Substitutions in a nanobody against LAMTOR5

The surface covered by this nanobody on Ragulator complex protein LAMTOR5 comprised the end of a helix, the loop and strand following it, a neighbouring loop and the C-terminal tail. All complexes were modelled, and every binding outcome was predicted from them rather than measured.

Target sequence: MEATLEQHLEDTMKNPSIVGVLCTDSQGLNLGCRGTLSDEHAGVISVLAQQAAKLTSDPTDIPVVCLESDNGNIMIQKHDGITVAVHKMA

Starting nanobody: QVQLVESGGGSVQAGGSLRLSCAASGYTDSINVIAWFRQAPGKGDERVAVINTRNGNTNYADSVKGRFTISQDNAKNTVYLQMNSLKPEDTALYYCASETEDDDGYDTINWGQGTQVTVSS

Here is the predicted structure of the unmutated complex.
Amino acid sequence: MEATLEQHLEDTMKNPSIVGVLCTDSQGLNLGCRGTLSDEHAGVISVLAQQAAKLTSDPTDIPVVCLESDNGNIMIQKHDGITVAVHKMA
Amino acid sequence: QVQLVESGGGSVQAGGSLRLSCAASGYTDSINVIAWFRQAPGKGDERVAVINTRNGNTNYADSVKGRFTISQDNAKNTVYLQMNSLKPEDTALYYCASETEDDDGYDTINWGQGTQVTVSS
């Protein structure tokens, strides 16, 4: 979760339309964020990913949560105990 | 192919102003988004400002909000970054990037070479 995660956040933010990124652990701890997503979003994002996983019958089939609004979308997915959220401007 | 050429960089004393230009050429009709990034010594890249060139929506990094303004001139296929109240911390290589939508629906990112901004105290 150290230098490699920070590099991933930096690489993600190099996409010109991505305005925010956040990574959390399974307990909602903010592991790193950039831009429009901050500490205050970590818990909600983690909960959204965890609740969304309950919609599939296969616990290894992890869904992508996409929240679309007039200000863009936030895409959330859990991988290996890490939840990643990306905010793309509209 | 979209090409981006930055200009307007230079040296200025703290408190001063500069206006950067990002001129786009090539298949500019497919450009959705243009952003300004900067890379300061010892720091990773930071996206400073972004504009959706189709609807005019903008977003700014907190570090520059209120001091920098991104704007566009569609007739010239050019995006500007007006930089006011400059601080030594704003010293960086400033470069622009575009996101374009390909015929296949995939997004393509094109990068400029950058223009240096140096703010002395």
């Amino acid at each position: 979760m150290e230098a490699t995660l920070e590099q991933h956040l930096e690489d993600t933010m190099k996409n010109p339309s991505i305005v925010g990124v956040l990574c959390t652990d399974s307990q909602g701890l903010n592991l790193g964020c950039r831009g429009t997503l901050s500490d205050e979003h970590a818990g909600v994002i983690s909960v959204l990913a965890q609740q969304a996983a309950k919609l599939t019958s296969d616990p290894t089939d992890i869904p992508v949560v996409c929240l679309e609004s007039d200000n863009g979308n936030i895409m959330i997915q859990k991988h290996d105990g890490i939840t990643v959220a990306v905010h793309k401007m509209a | 192919q979209v090409q981006l050429v930055e200009s307007g960089g230079g040296s200025v004393q703290a408190g001063g102003s500069l206006r950067l230009s990002c001129a786009a050429s090539g298949y500019t009709d497919s450009i959705n988004v243009i952003a300004w990034f900067r890379q300061a010594p010892g720091k990773g890249d930071e996206r400073v400002a972004v504009i959706n060139t189709r609807n005019g929506n903008t977003n700014y990094a907190d570090s520059v909000k209120g001091r920098f303004t991104i704007s566009q001139d569609n007739a010239k296929n050019t995006v500007y970054l007006q930089m006011n109240s400059l601080k030594p911390e704003d010293t960086a290589l400033y470069y622009c990037a575009s996101e374009t939508e390909d015929d296949d629906g995939y997004d393509t990112i094109n990068w400029g070479q950058g223009t240096q901004v140096t703010v002395s105290s």

Numbering is sequential along each chain and follows no antibody scheme. Residues belong to the nanobody unless assigned to the target.

The first variant carried Val33→Tyr in CDR1. The starting design had no reliable placement, so the valine's contacts were unknown. Predicted binding was far stronger, and this became the best design so far. Tyr33 lay against target Ser17, Lys88 and Met89 and hydrogen-bonded to the Met89 backbone, probably anchoring the nanobody across loop and tail.

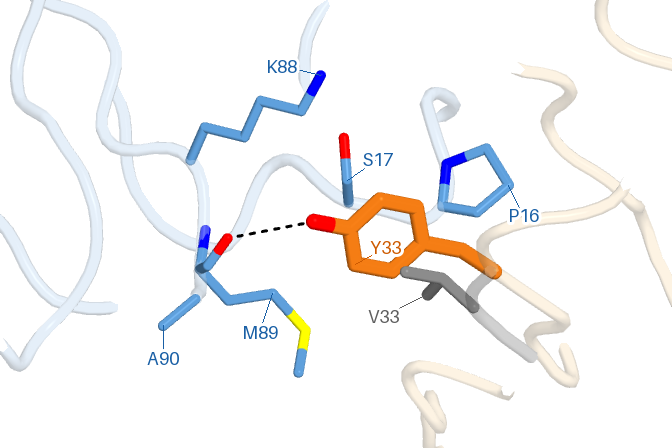
Val33→Tyr near target Ser17, Lys88 and Met89, with the old side chain gray, the new one orange and target residues blue. Throughout, dashed lines are the polar contacts of just the one model drawn; the discussion ignores those that don't recur across predictions.

Next came Asn57→Phe/Thr58→Ser/Glu99→Gly/Asp107→Tyr. In CDR2, Asn57 had hydrogen-bonded to the target's Ala90 backbone, and Thr58 had grazed its Met89. In CDR3, Glu99 had touched target Pro16, hydrogen-bonded to target Ser17 and, like Asp107, formed a salt bridge with target Lys88. The variant was far less likely to bind, by the model, and found no dependable position. Lost polar contacts were a plausible cause, though no single substitution could be blamed.

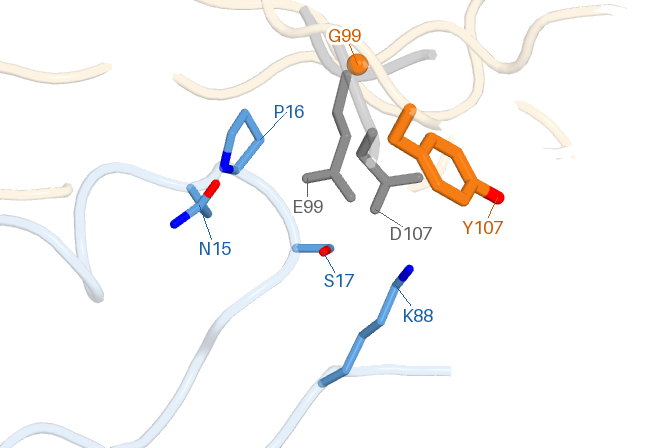
Asp107→Tyr/Glu99→Gly laid onto the earlier design's pose, near target Pro16, Ser17 and Lys88.

Tyr33→Leu replaced the ring spanning target Ser17, Lys88 and Met89. Predicted binding was much weaker, with no convincing complex. Leucine is hydrophobic too, but presumably could not replace tyrosine's reach and hydroxyl group.

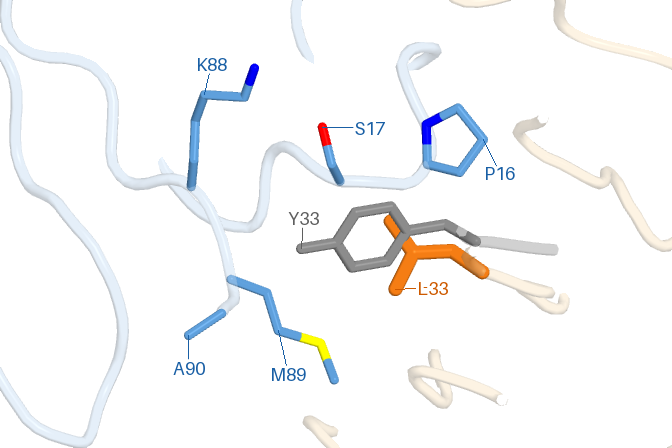
Tyr33→Leu near target Ser17, Lys88 and Met89.

Ile34→Met altered a CDR1 residue with no consistent target contact. Expected affinity was about the same, and isoleucine stayed. Methionine did not engage the target either, which probably explained the indifference.

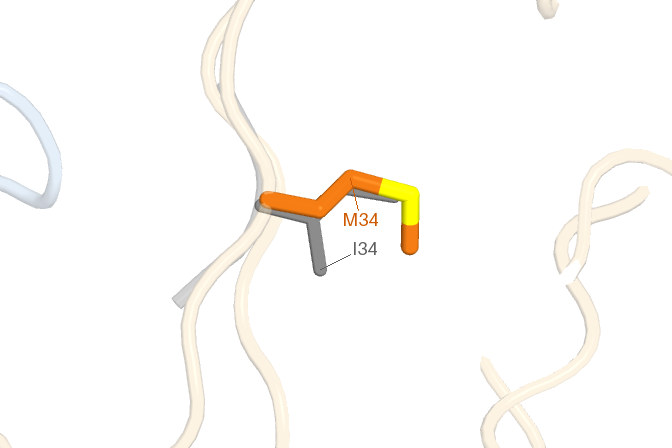
Ile34→Met, with no target residue close enough to draw.

Ile109→Val shortened a CDR3 side chain resting on target Asn15 and Pro16. Predicted binding was essentially unchanged, and the variant was set aside. Valine kept both contacts, suggesting that the extra carbon was dispensable.

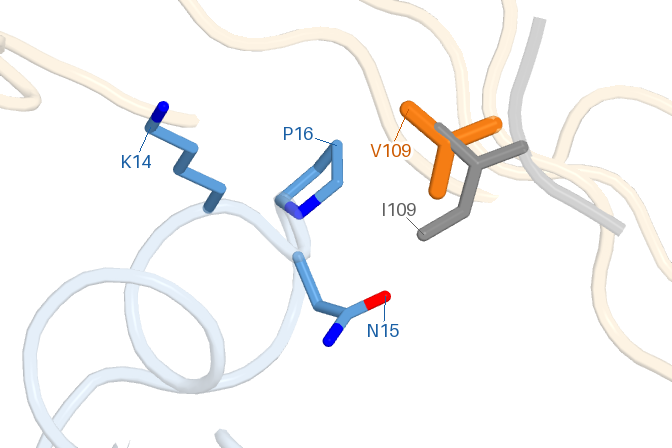
Ile109→Val near target Asn15 and Pro16.

Tyr33→Gly removed the side chain linking the target's loop and tail. This was expected to reduce affinity greatly. The nanobody could no longer be placed reliably, consistent with the loss of an anchor.

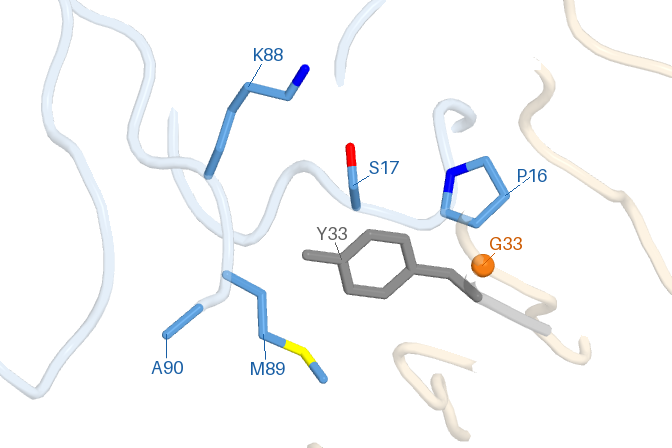
Tyr33→Gly near target Ser17, Lys88 and Met89.

Asn52→His/Asn59→Leu/Ala97→Thr/Asp107→Glu changed residues that had, respectively, hydrogen-bonded to the target's Ala90 backbone, rested on its Val19, brushed its Pro16 and paired with its Lys88. Predicted binding was weaker. Glu107 kept the salt bridge, Leu59 met target Met89 and Thr97 skimmed target Lys14 and Pro16. His52 only grazed the tail, however, and framework Trp111 lost target Lys14. The missing hydrogen bond and tryptophan contact may both have mattered.

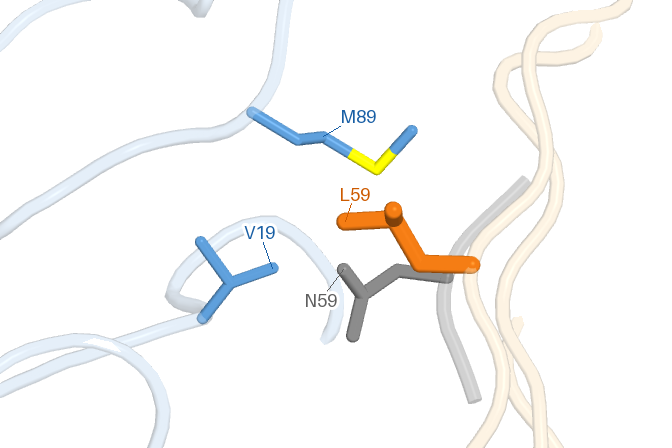
Asn59→Leu near target Val19 and Met89.

Ala97→Met enlarged a CDR3 residue just within reach of target Pro16. By the model, binding became far less likely, and no trustworthy arrangement emerged. There was probably too little room beside the loop for a long side chain.

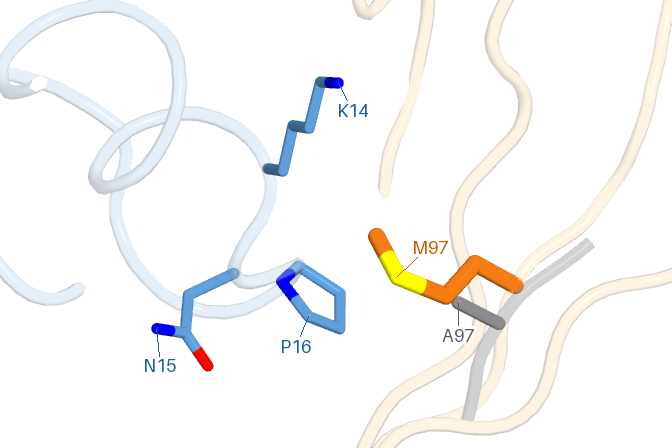
Ala97→Met near target Lys14, Asn15 and Pro16.

In Asn32→Gln/Val50→Thr/Thr108→Ser/Ile109→Val, positions 32 and 108 had lacked lasting contacts, while Val50 in CDR2 had touched target Pro16 and Met89, and Ile109 target Asn15 and Pro16. The combination was expected to enhance affinity, and it joined Tyr33 in the best design so far. Thr50 kept valine's contacts and hydrogen-bonded to the target's Pro16 backbone, as framework Arg47 ceased to do so. Gln32 and Ser108 remained unengaged, and Val109 retained only target Pro16. The threonine hydroxyl was a plausible contributor, but its effect was not isolated.

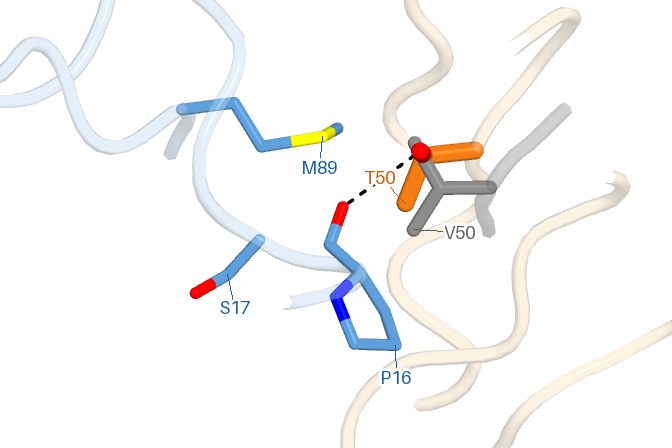
Val50→Thr near target Pro16, Ser17 and Met89.

On this background, Tyr33→Val restored the starting residue where tyrosine had contacted target Ser17, Lys88 and Met89. Predicted binding was far weaker. Valine reached only target Pro16 and Ser17, while Thr50 lost target Pro16 and Asn59 lost target Met89. New contacts from Asn55 to target Ala90 and from Ala97 to target Pro16 did not compensate. Tyrosine seemed to help position its neighbours as well.

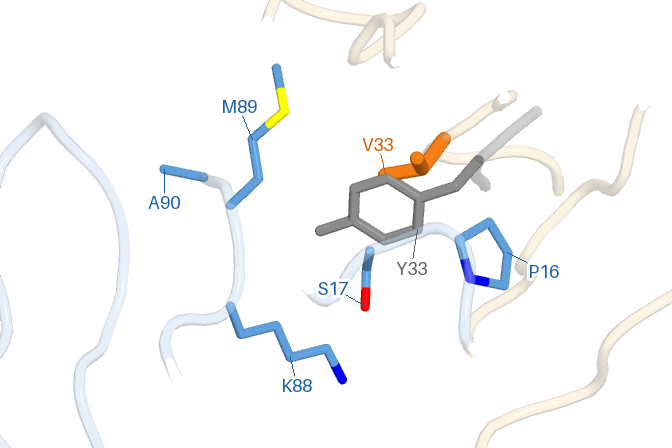
Tyr33→Val near target Pro16, Ser17 and Met89.

Asn57→Lys replaced an amide hydrogen-bonded to the target's Ala90 backbone. The variant was about as likely to bind, by the model, so asparagine remained. Lysine leaned on target Ala90 and hydrogen-bonded to the target's Asp70 backbone, apparently an even trade.

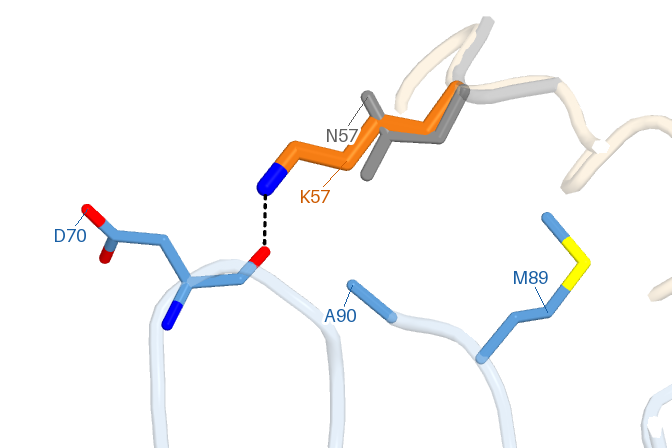
Asn57→Lys near target Asp70 and Ala90.

Asn59→Leu, now alone, changed a CDR2 residue lying against target Val19 and Met89. Expected affinity fell sharply. Leucine kept both contacts, but Tyr33 lost its packing against target Lys88, and Thr50 against target Pro16. Although suited to its hydrophobic partners, leucine may have disturbed the surrounding fit.

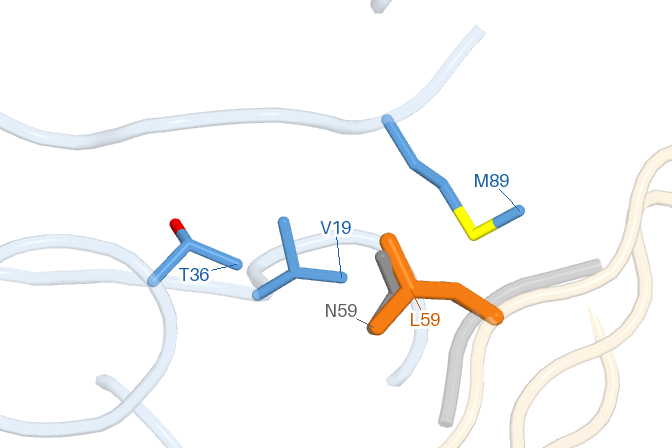
Asn59→Leu near target Val19, Thr36 and Met89.

Ala35→Val added bulk where CDR1 met target Pro16. Predicted binding was much weaker. Valine still touched that proline, as Tyr33 now did, but Thr50 lost both its packing and its hydrogen bond there. The branched side chain probably held the loop away from Thr50.

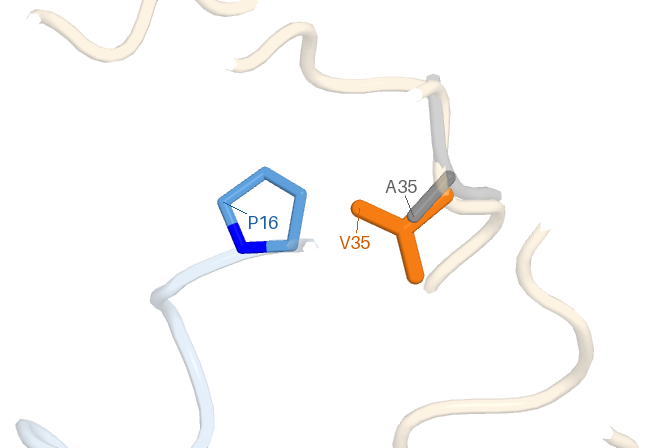
Ala35→Val near target Pro16.

Thr50→Asn exchanged the residue that touched target Pro16 and Met89 and hydrogen-bonded to the proline's backbone. The variant was more likely to bind, by the model, and became the best design so far. Asn50 preserved the bond while resting against target Val19 and Met89. Tyr33 gained target Pro16 and Arg47 gained target Met13, although Asn59 lost target Met89. The longer polar side chain perhaps let the surfaces settle together better.

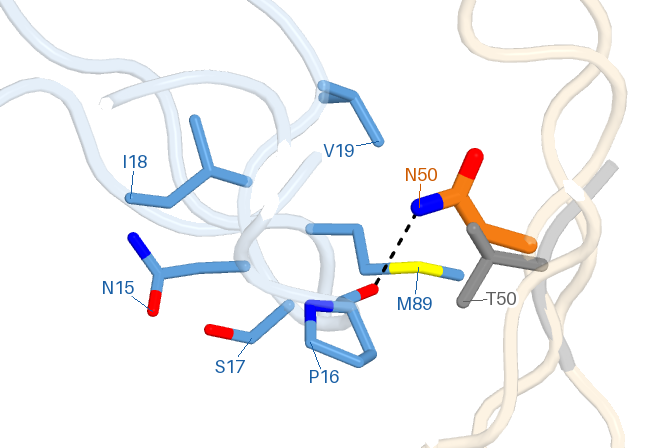
Thr50→Asn near target Pro16, Val19 and Met89.

Asn50→Arg/Asn57→Tyr/Glu99→Ala/Val109→Ile replaced hydrogen-bond partners of target Pro16, Ala90 and Ser17, along with a valine touching that proline. The set was expected to reduce affinity greatly, and it yielded no credible complex. Crowding and lost hydrogen bonds were both possible causes.

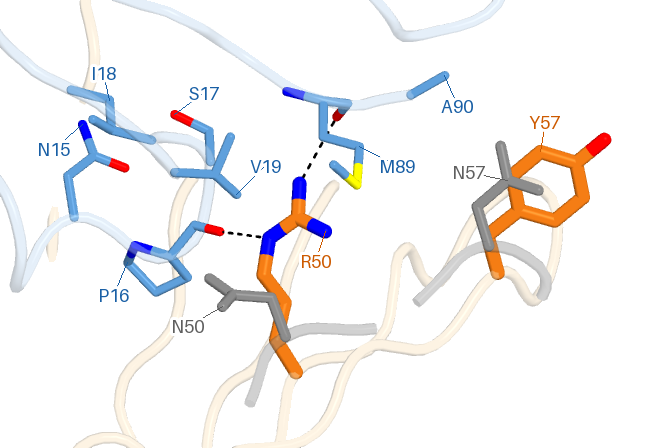
Asn50→Arg/Asn57→Tyr near target Pro16, Val19, Met89 and Ala90.

Ala35→Met/Asn57→Ile/Asn59→Leu/Glu99→Ile altered contacts with target Pro16, Ala90, Val19 and Ser17. Predicted binding was far weaker, and the nanobody's position became uncertain. Enlarging Ala35 and introducing Leu59 had each been unfavorable alone, and neither isoleucine side chain could supply a hydrogen bond, so several effects may have combined.

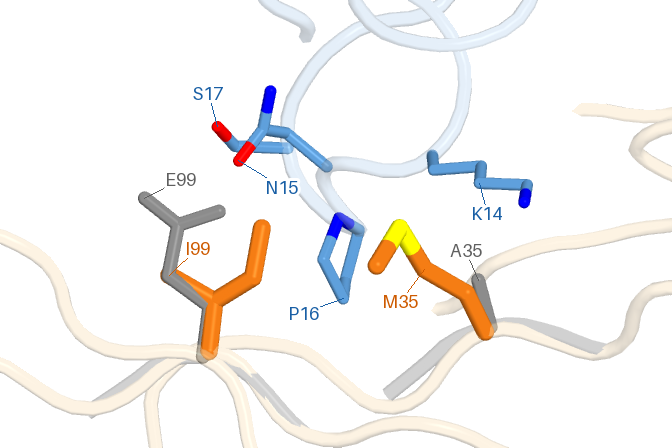
Glu99→Ile/Ala35→Met laid onto the earlier design's pose, near target Asn15, Pro16 and Ser17.

Asn50→Leu/Asn57→Ile/Ser98→Glu/Glu99→Val changed residues hydrogen-bonded to target Pro16, Ala90 and Ser17, plus a CDR3 serine that brushed the proline. Binding was far less likely, by the model, with no well-defined interface. Losing polar partners for the target's backbone probably hurt, though the new charge at position 98 could also have contributed.

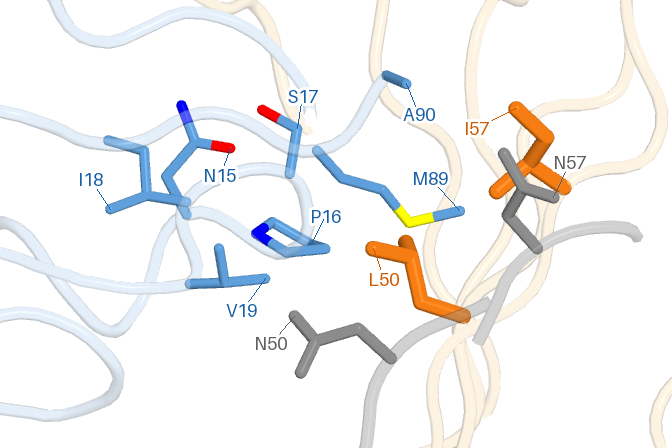
Asn50→Leu/Asn57→Ile near target Pro16, Val19, Met89 and Ala90.

The best design overall carried Asn32→Gln/Val33→Tyr/Val50→Asn/Thr108→Ser/Ile109→Val. Its interface was modelled with confidence, and its predicted binding was far stronger than that of the starting nanobody.

Final sequence: QVQLVESGGGSVQAGGSLRLSCAASGYTDSIQYIAWFRQAPGKGDERVANINTRNGNTNYADSVKGRFTISQDNAKNTVYLQMNSLKPEDTALYYCASETEDDDGYDSVNWGQGTQVTVSS

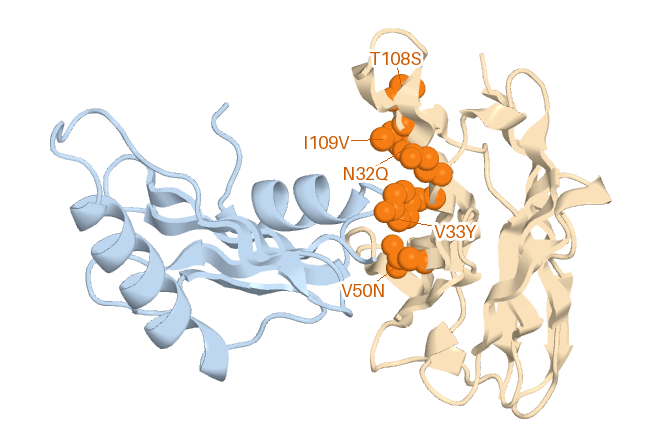
The whole final complex, with the target pale blue, the binder pale orange and side chains that differ from the start as orange spheres.

For this target, the predictions favored a binder that enclosed its Pro16 and offered hydrogen bonds to the backbone of its loop and tail. The clearest preferences were tyrosine at position 33, reaching target Met89, and a compact polar residue at 50, with asparagine ahead of threonine. Glu99 bonded to target Ser17, and Asn52 and Asn57 to target Ala90, although 52 and 99 were never changed alone and 57 tolerated lysine. Framework Phe37, Asp45, Arg47 and Trp111, never substituted, covered target Met13 and Lys14, with Asp45 supplying a salt bridge. The predictions favored keeping alanine at 35 and 97 and asparagine at 59, and avoiding smaller residues at 33, added bulk beside the target's proline, and wholesale replacement of polar contacts with hydrophobic ones.